# Mutational analysis of a nanobody designed against CsiE

The target was the PRD domain of stationary phase-inducible protein CsiE from Escherichia coli.

Target sequence: QRDRQLRQSIKRLVNHFRELGNVRFYDEQGLCDQLYTHLAQALNRSLFAIGIDNTLPEEFARLYPRLVRTTRAALAGFESEYGVHLSDEESGLVAVIFGAWLMQENDL

Starting nanobody, numbered sequentially along the chain: DVQLVESGGGLVQAGGSLRLSCAASGFTSSFALAYWGRQAPGKGREWVSGILSGGSPRAYASSVKGRFTISRDNAKNTLYLQMNNLKPEDTALYYCAKLDLSRGDIRFYWGQGTQVTVSS

Here is the predicted structure of the unmutated complex.
Amino acid sequence: QRDRQLRQSIKRLVNHFRELGNVRFYDEQGLCDQLYTHLAQALNRSLFAIGIDNTLPEEFARLYPRLVRTTRAALAGFESEYGVHLSDEESGLVAVIFGAWLMQENDL
Amino acid sequence: DVQLVESGGGLVQAGGSLRLSCAASGFTSSFALAYWGRQAPGKGREWVSGILSGGSPRAYASSVKGRFTISRDNAKNTLYLQMNNLKPEDTALYYCAKLDLSRGDIRFYWGQGTQVTVSS
Repeated sequence: QRDRQLRQSIKRLVNHFRELGNVRFYDEQGLCDQLYTHLAQALNRSLFAIGIDNTLPEEFARLYPRLVRTTRAALAGFESEYGVHLSDEESGLVAVIFGAWLMQENDL
Repeated sequence: DVQLVESGGGLVQAGGSLRLSCAASGFTSSFALAYWGRQAPGKGREWVSGILSGGSPRAYASSVKGRFTISRDNAKNTLYLQMNNLKPEDTALYYCAKLDLSRGDIRFYWGQGTQVTVSS
């Protein structure tokens, strides 16, 4: 039940991102699988107040401002569904995942 | 065992060009993000340019936009930085980095860097 709910929430998240960014992905199932793996762990970290030790610095947001902003906007619904507030570090990794699946013609 | 090795640095006059390479070994060619950073003497690190695994989007720091071009050759597992119209302020140790997202893991890899020195 939790697994099915989370996969459905991720499909909604991907659709929201697609609409907000007006973009296409070259492997939507692979994107959903990667987001499932990452977000299942991010939710668990949020429930136990566990931070992540990562060095994805603010420079990423400076280089990819639209990708980061679109990701935050798309995540709002997901955060509401689970009653969580993902940190800048967590949302930055989500932005990297979305960016990695964008088709080559996208300019986010 | 993952290693990133930069090459192509050297001494060049202002206005010149260099092409940096970053060869990766010991892992698959997959990555979510690759980038070039630099560190000038006595200063902090600065991200210069990034490329995501789909080949888009590509991004550049404002100080190098229009002069530097990031690219990749997946067959050779190599990341490139073409640097044109070099300026003395581009003098720095240039390093490449990759972010690999495996199931449940977040792994950053960095090279040791290659020195670029631009004389006036």

All structures and binding effects described here were computed, and would need to be confirmed by experiment.

## The CDR2 and CDR3 loops

For the first step, G to S at position 55 and P to Q at position 57 in the binder's CDR2, the computed result was weaker binding. Binder G55 had made no stable contact, while the backbone of binder P57 had hydrogen-bonded to target Y64. The variant could not be placed reliably on the target, so the contacts offered no explanation. The starting design remained the running best.

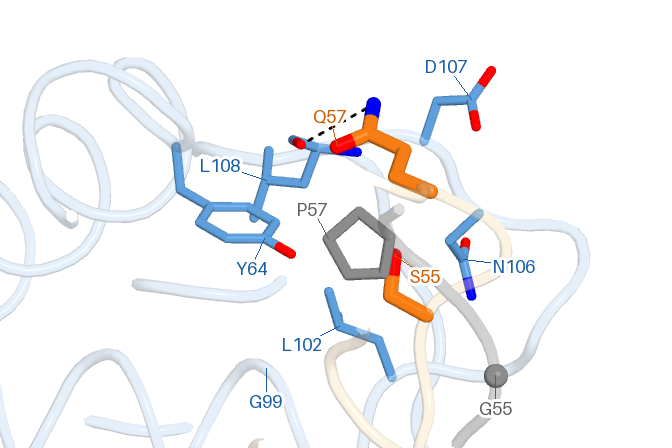
P to Q at position 57 and G to S at position 55, with old side chains in gray, new ones in orange, and target residues including Y64, L102 and L108 in blue. The close-ups each come from a single predicted structure, whose polar contacts are dashed; the text follows the consensus of the predictions, so the two can differ.

With R to G at position 103 and I to T at position 106 swapped into CDR3, the binder was predicted to bind much like the running best. Glycine gave up the arginine's contact with target T37, while threonine still rested against target L93. Elsewhere, binder L33 and Y35 gained contact with target L56 and binder R45 hydrogen-bonded to target T55, but CDR2 lost packing on target Q104 and a hydrogen bond to target Y64. These changes may have offset each other. Neither mutation was kept.

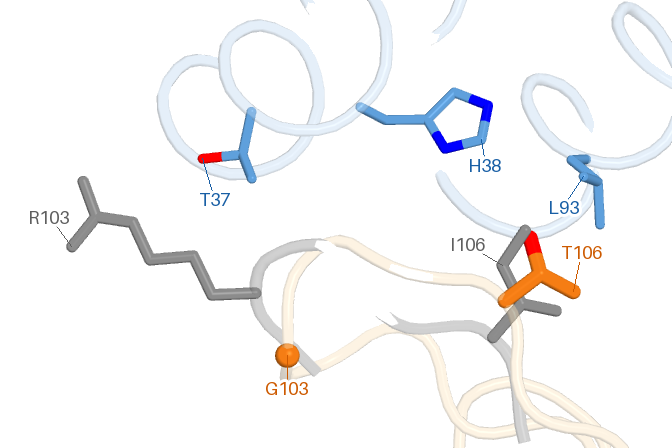
I to T at position 106 and R to G at position 103, with target T37, H38 and L93.

The next step concerned L to F at position 52 in CDR2, which helped predicted binding. The leucine had lain against target Y64, V96 and G99. Phenylalanine kept those contacts and also reached target F60, L67 and A100. The larger ring probably filled this hydrophobic patch more completely and suited its aromatic residues. The variant became the running best.

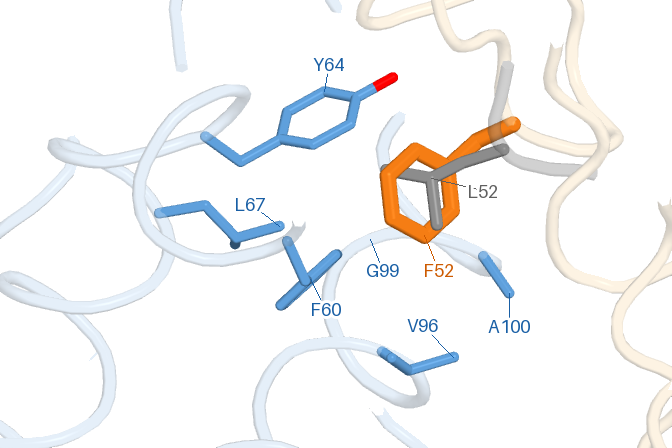
L to F at position 52, with target F60, Y64, L67, V96, G99 and A100.

## The CDR1 and CDR2 face

The variant with A to I at position 32 in CDR1 and A to F at position 59 in CDR2 was assessed next, and the predicted effect was strongly detrimental. Binder A32 had only grazed target V96 and A100, whereas binder A59 had sat against target L63 and Y64. No dependable binding mode emerged. A ring may have been too bulky at position 59, or a beta-branched side chain awkward at position 32, but the effects could not be separated. Both mutations were dropped.

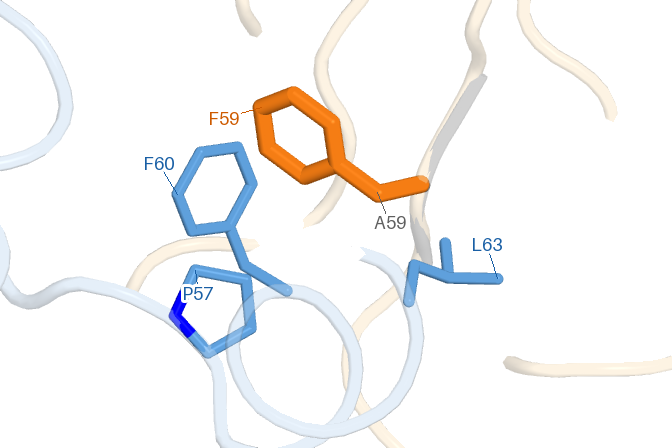
A to F at position 59, with the old binder overlaid on the new pose beside target P57, F60 and L63.

Once F to L at position 52 and P to F at position 57 were made, the binder was expected to grip the target far more loosely than the running best. The first mutation removed the ring from the hydrophobic patch. The second replaced a proline that had nestled against target Y64, L102 and L108. The resulting pose was uncertain. Because this variant differed from the starting design only at position 57, phenylalanine there was the likely source of that uncertainty. The running best was retained.

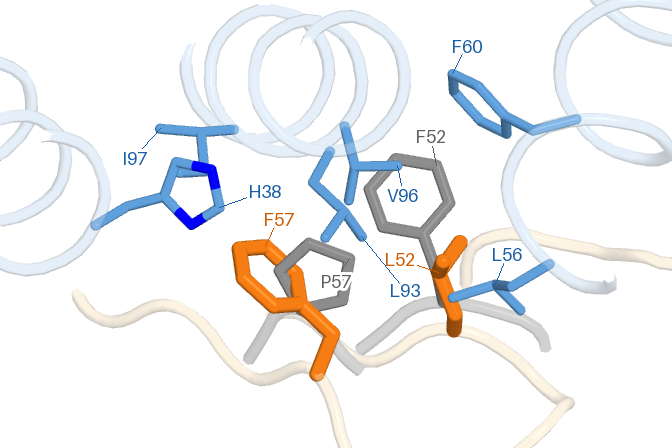
F to L at position 52 and P to F at position 57, with the old binder overlaid on the new pose beside target H38, L56, F60, L93, V96 and I97.

For A to L at position 32 with P to Q at position 57, the modelled outcome was a binder likely tighter than the running best. Leucine turned the alanine's glancing contact into packing against target V96, I97, A100 and W101, a surface suited to a nonpolar side chain. Glutamine kept the backbone hydrogen bond to target Y64, lay against target L102, D107 and L108, and hydrogen-bonded to the backbone of target N106 and L108, which a proline side chain cannot do. Binder S56 lost its hydrogen bond to the backbone of target Q104. Either mutation could have produced the gain, and both were carried forward.

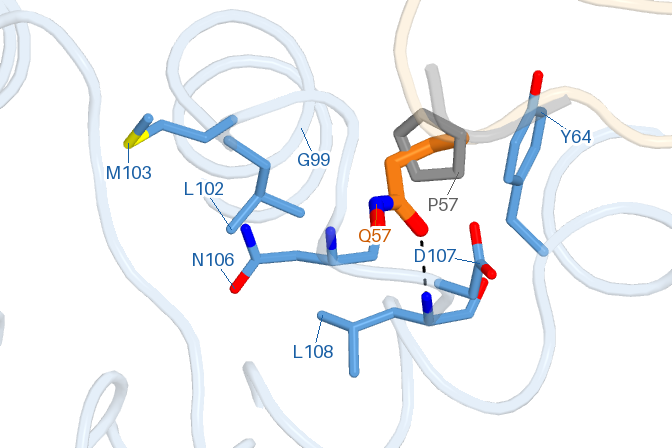
P to Q at position 57, with target residues including Y64, L102, N106, D107 and L108.

## The rim of the interface

Computation for S to A at position 56 in CDR2 and F to S at position 108 in CDR3 indicated essentially unaltered binding. Alanine lost the serine's hydrogen bond to the backbone of target L102, but stayed against target Q104 and reached target E105. Binder F108 had only brushed target T55 in the running best, and serine similarly brushed target N54. New hydrogen bonds from binder G54 to target Q104 and from binder Q57 to target D107 may have compensated for the lost one. The mutations were not adopted.

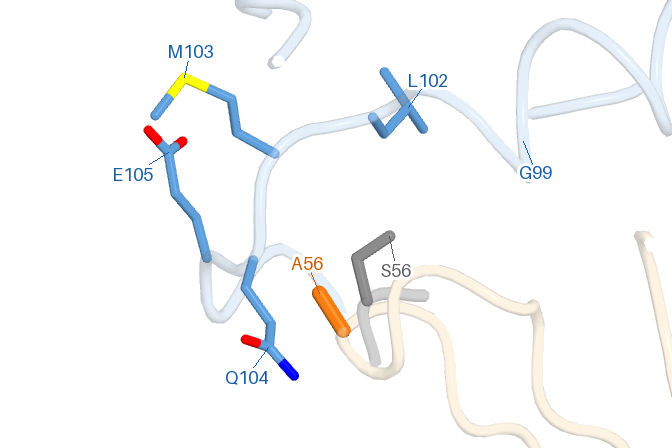
S to A at position 56, with target G99, L102, M103, Q104 and E105.

Swapping in R to T at position 103 left a much weaker predicted binder. This CDR3 arginine had made only marginal contact with target T37 and Q41, and the shorter threonine made none that persisted. Farther away, binder W47 lost its packing on target F60, and binder Q57 lost its hold on target Y64 and L102, although binder W47 and S56 formed new hydrogen bonds. The small local loss did not explain so large an effect, which may have reflected a wider shift of the interface. Arginine was retained.

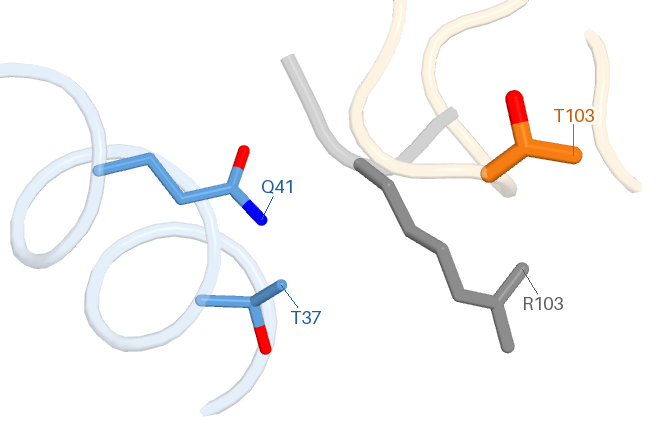
R to T at position 103, with target T37 and Q41.

The following step paired S to I at position 30 in CDR1 with G to S at position 55, and it hurt predicted binding severely. Binder S30 had no lasting contact, while the backbone of binder G55 had hydrogen-bonded to target Q104. The variant had no well-defined position on the target. It shared serine at position 55 with the first step, which cast suspicion on that residue without isolating it. Neither mutation was kept.

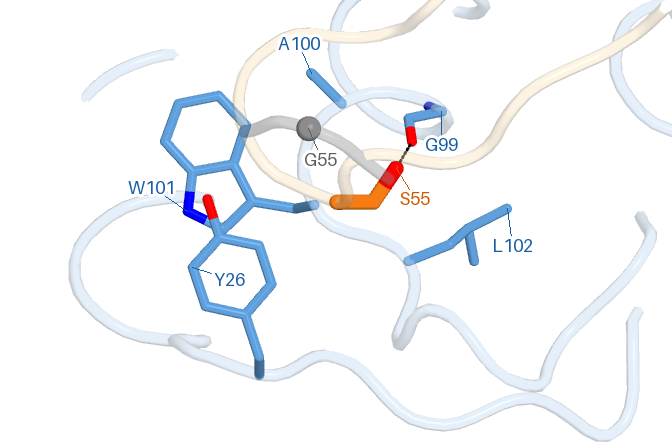
G to S at position 55, with the old binder overlaid on the new pose beside target Y26, G99, A100, W101 and L102.

Evaluated together, S to V at position 56 and D to K at position 105 were predicted to be highly detrimental. Binder S56 had hydrogen-bonded to the backbone of target L102 and leaned on target Q104, and valine lacks the hydroxyl for such a bond. Binder D105 in CDR3 had no stable target contact, though reversing its charge could have disturbed the loop. Without a trustworthy pose the cause remained open, and the pair was discarded.

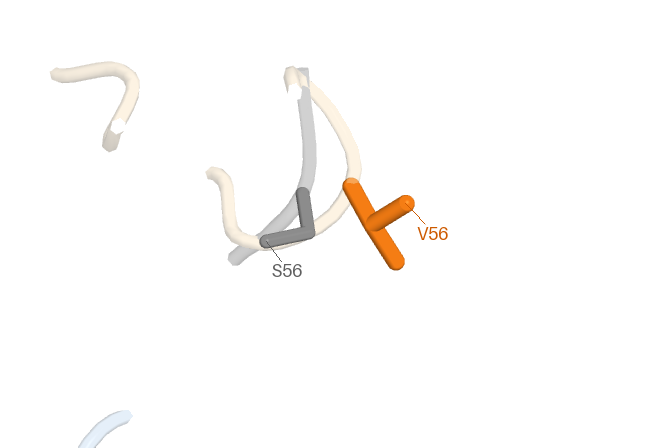
S to V at position 56, with the old binder overlaid on the new pose and no target residue near enough to draw.

Once S to I at position 30 was made alone, the binder was expected to hold the target about as tightly as the running best. Neither side chain engaged the target steadily. Elsewhere, binder W47 gained contact with target L56, binder L101 left target I97, and binder E46 approached the like-charged target E59. The mutation was not kept, but its neutrality pointed to position 55 as the problem in the earlier pairing.

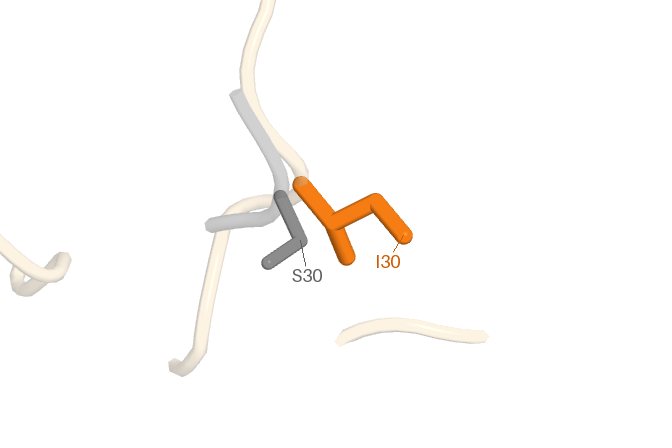
S to I at position 30, with no target residue near enough to draw.

For F to V at position 31 in CDR1, the modelled outcome was a binder likely far looser than the running best. The phenylalanine had no steady hold on the target and the variant could not be positioned reliably, so contacts did not account for the result. The ring may have supported the shape of CDR1 next to binder L32. Phenylalanine was retained.

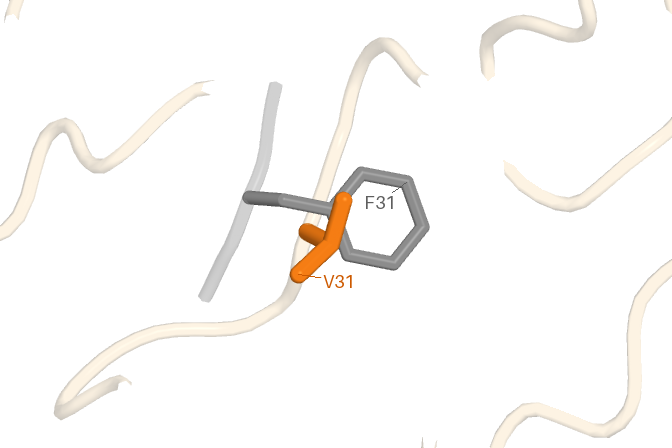
F to V at position 31, with no target residue close enough to be shown.

## The CDR2 turn and its surroundings

The computed result for A to S at position 34 in CDR1 and R to K at position 58 in CDR2 was slightly tighter binding. Position 34 made no stable target contact before or after. The arginine had skimmed target Y64 and Q104, and lysine kept the positive charge while skimming only Y64. These contacts did not explain the small gain, and neither mutation could be credited alone. Both entered the running best.

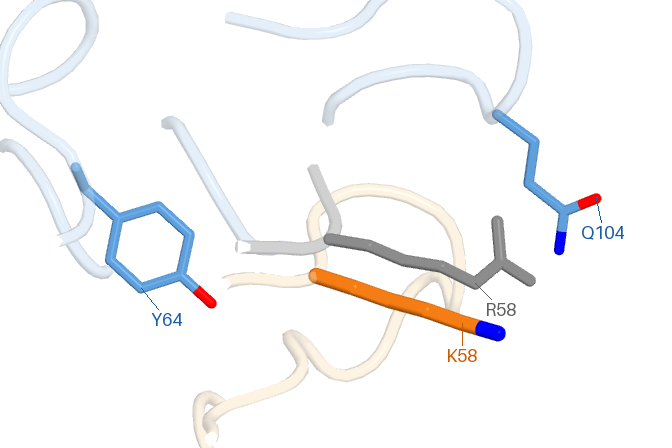
R to K at position 58, with target Y64 and Q104.

With F to L at position 52 and S to A at position 56 swapped in, the binder ended up far weaker in the prediction. Binder F52 had covered the patch around target F60, Y64 and V96, while binder S56 had hydrogen-bonded to the backbone of target M103 and rested on target Q104. No convincing pose was found. The earlier gain from phenylalanine and the tolerance of alanine at position 56 suggested that losing the ring mattered more, although the losses may have compounded. The variant was set aside.

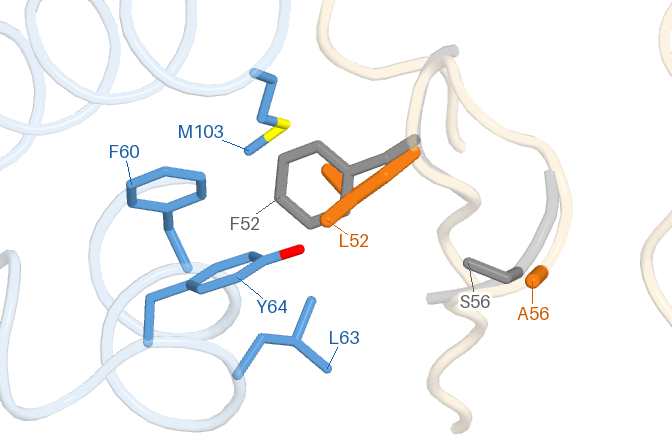
F to L at position 52 and S to A at position 56, with the old binder overlaid on the new pose beside target F60, L63, Y64 and M103.

Taken on its own, G to S at position 55 greatly harmed predicted binding. Glycine had only lightly touched target Q104. Serine hydrogen-bonded to target G99, A100 and Q104 and lay against target L102. However, binder Q57 lost its contacts with target Y64 and L102, and binder L32 left target V96, which binder L99 now touched. The added side chain probably reshaped the turn or shifted the binder, gaining local bonds at the expense of more valuable contacts. Glycine was retained.

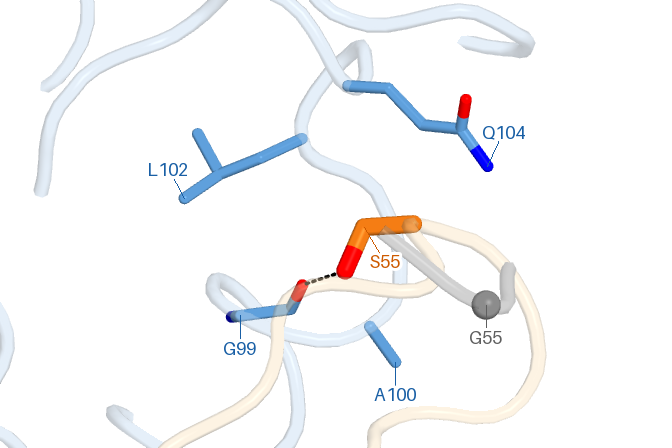
G to S at position 55, with the old binder overlaid on the new pose beside target G99, A100, L102 and Q104.

## The interface as a whole

The best design overall carried A to L at position 32, A to S at position 34, L to F at position 52, P to Q at position 57 and R to K at position 58. It was predicted to bind far better than the starting design, with moderate confidence in the modelled interface.

Final sequence: DVQLVESGGGLVQAGGSLRLSCAASGFTSSFLLSYWGRQAPGKGREWVSGIFSGGSQKAYASSVKGRFTISRDNAKNTLYLQMNNLKPEDTALYYCAKLDLSRGDIRFYWGQGTQVTVSS

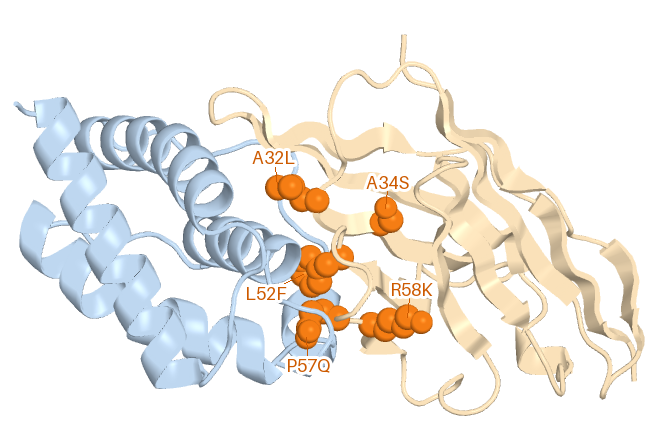
The final complex, with the target in pale blue, the binder in pale orange and the side chains that differ from the start as orange spheres.

The predictions favored a binder that covered the target's hydrophobic helical surface and hydrogen-bonded to its C-terminal loop. The clearest preference was for aromatic F52 against target F60, Y64, L67 and V96. Nonpolar L32, against target V96, A100 and W101, was favored jointly with polar Q57, which bonded to the backbone of target N106 and L108. Binder W47 and A59 extended the packing around target L63, binder L101 and I106 covered target L93, and binder F108 lay along target N54 to P57.

The predictions also favored keeping binder G55, F31 and R103 despite their sparse contacts, although glycine at position 103 was tolerated alongside threonine at position 106. They argued against serine at position 55, valine at position 31, threonine at position 103 and, by inference, phenylalanine at position 57. Isoleucine at position 32 with phenylalanine at position 59, and valine at position 56 with lysine at position 105, were disfavored as pairs.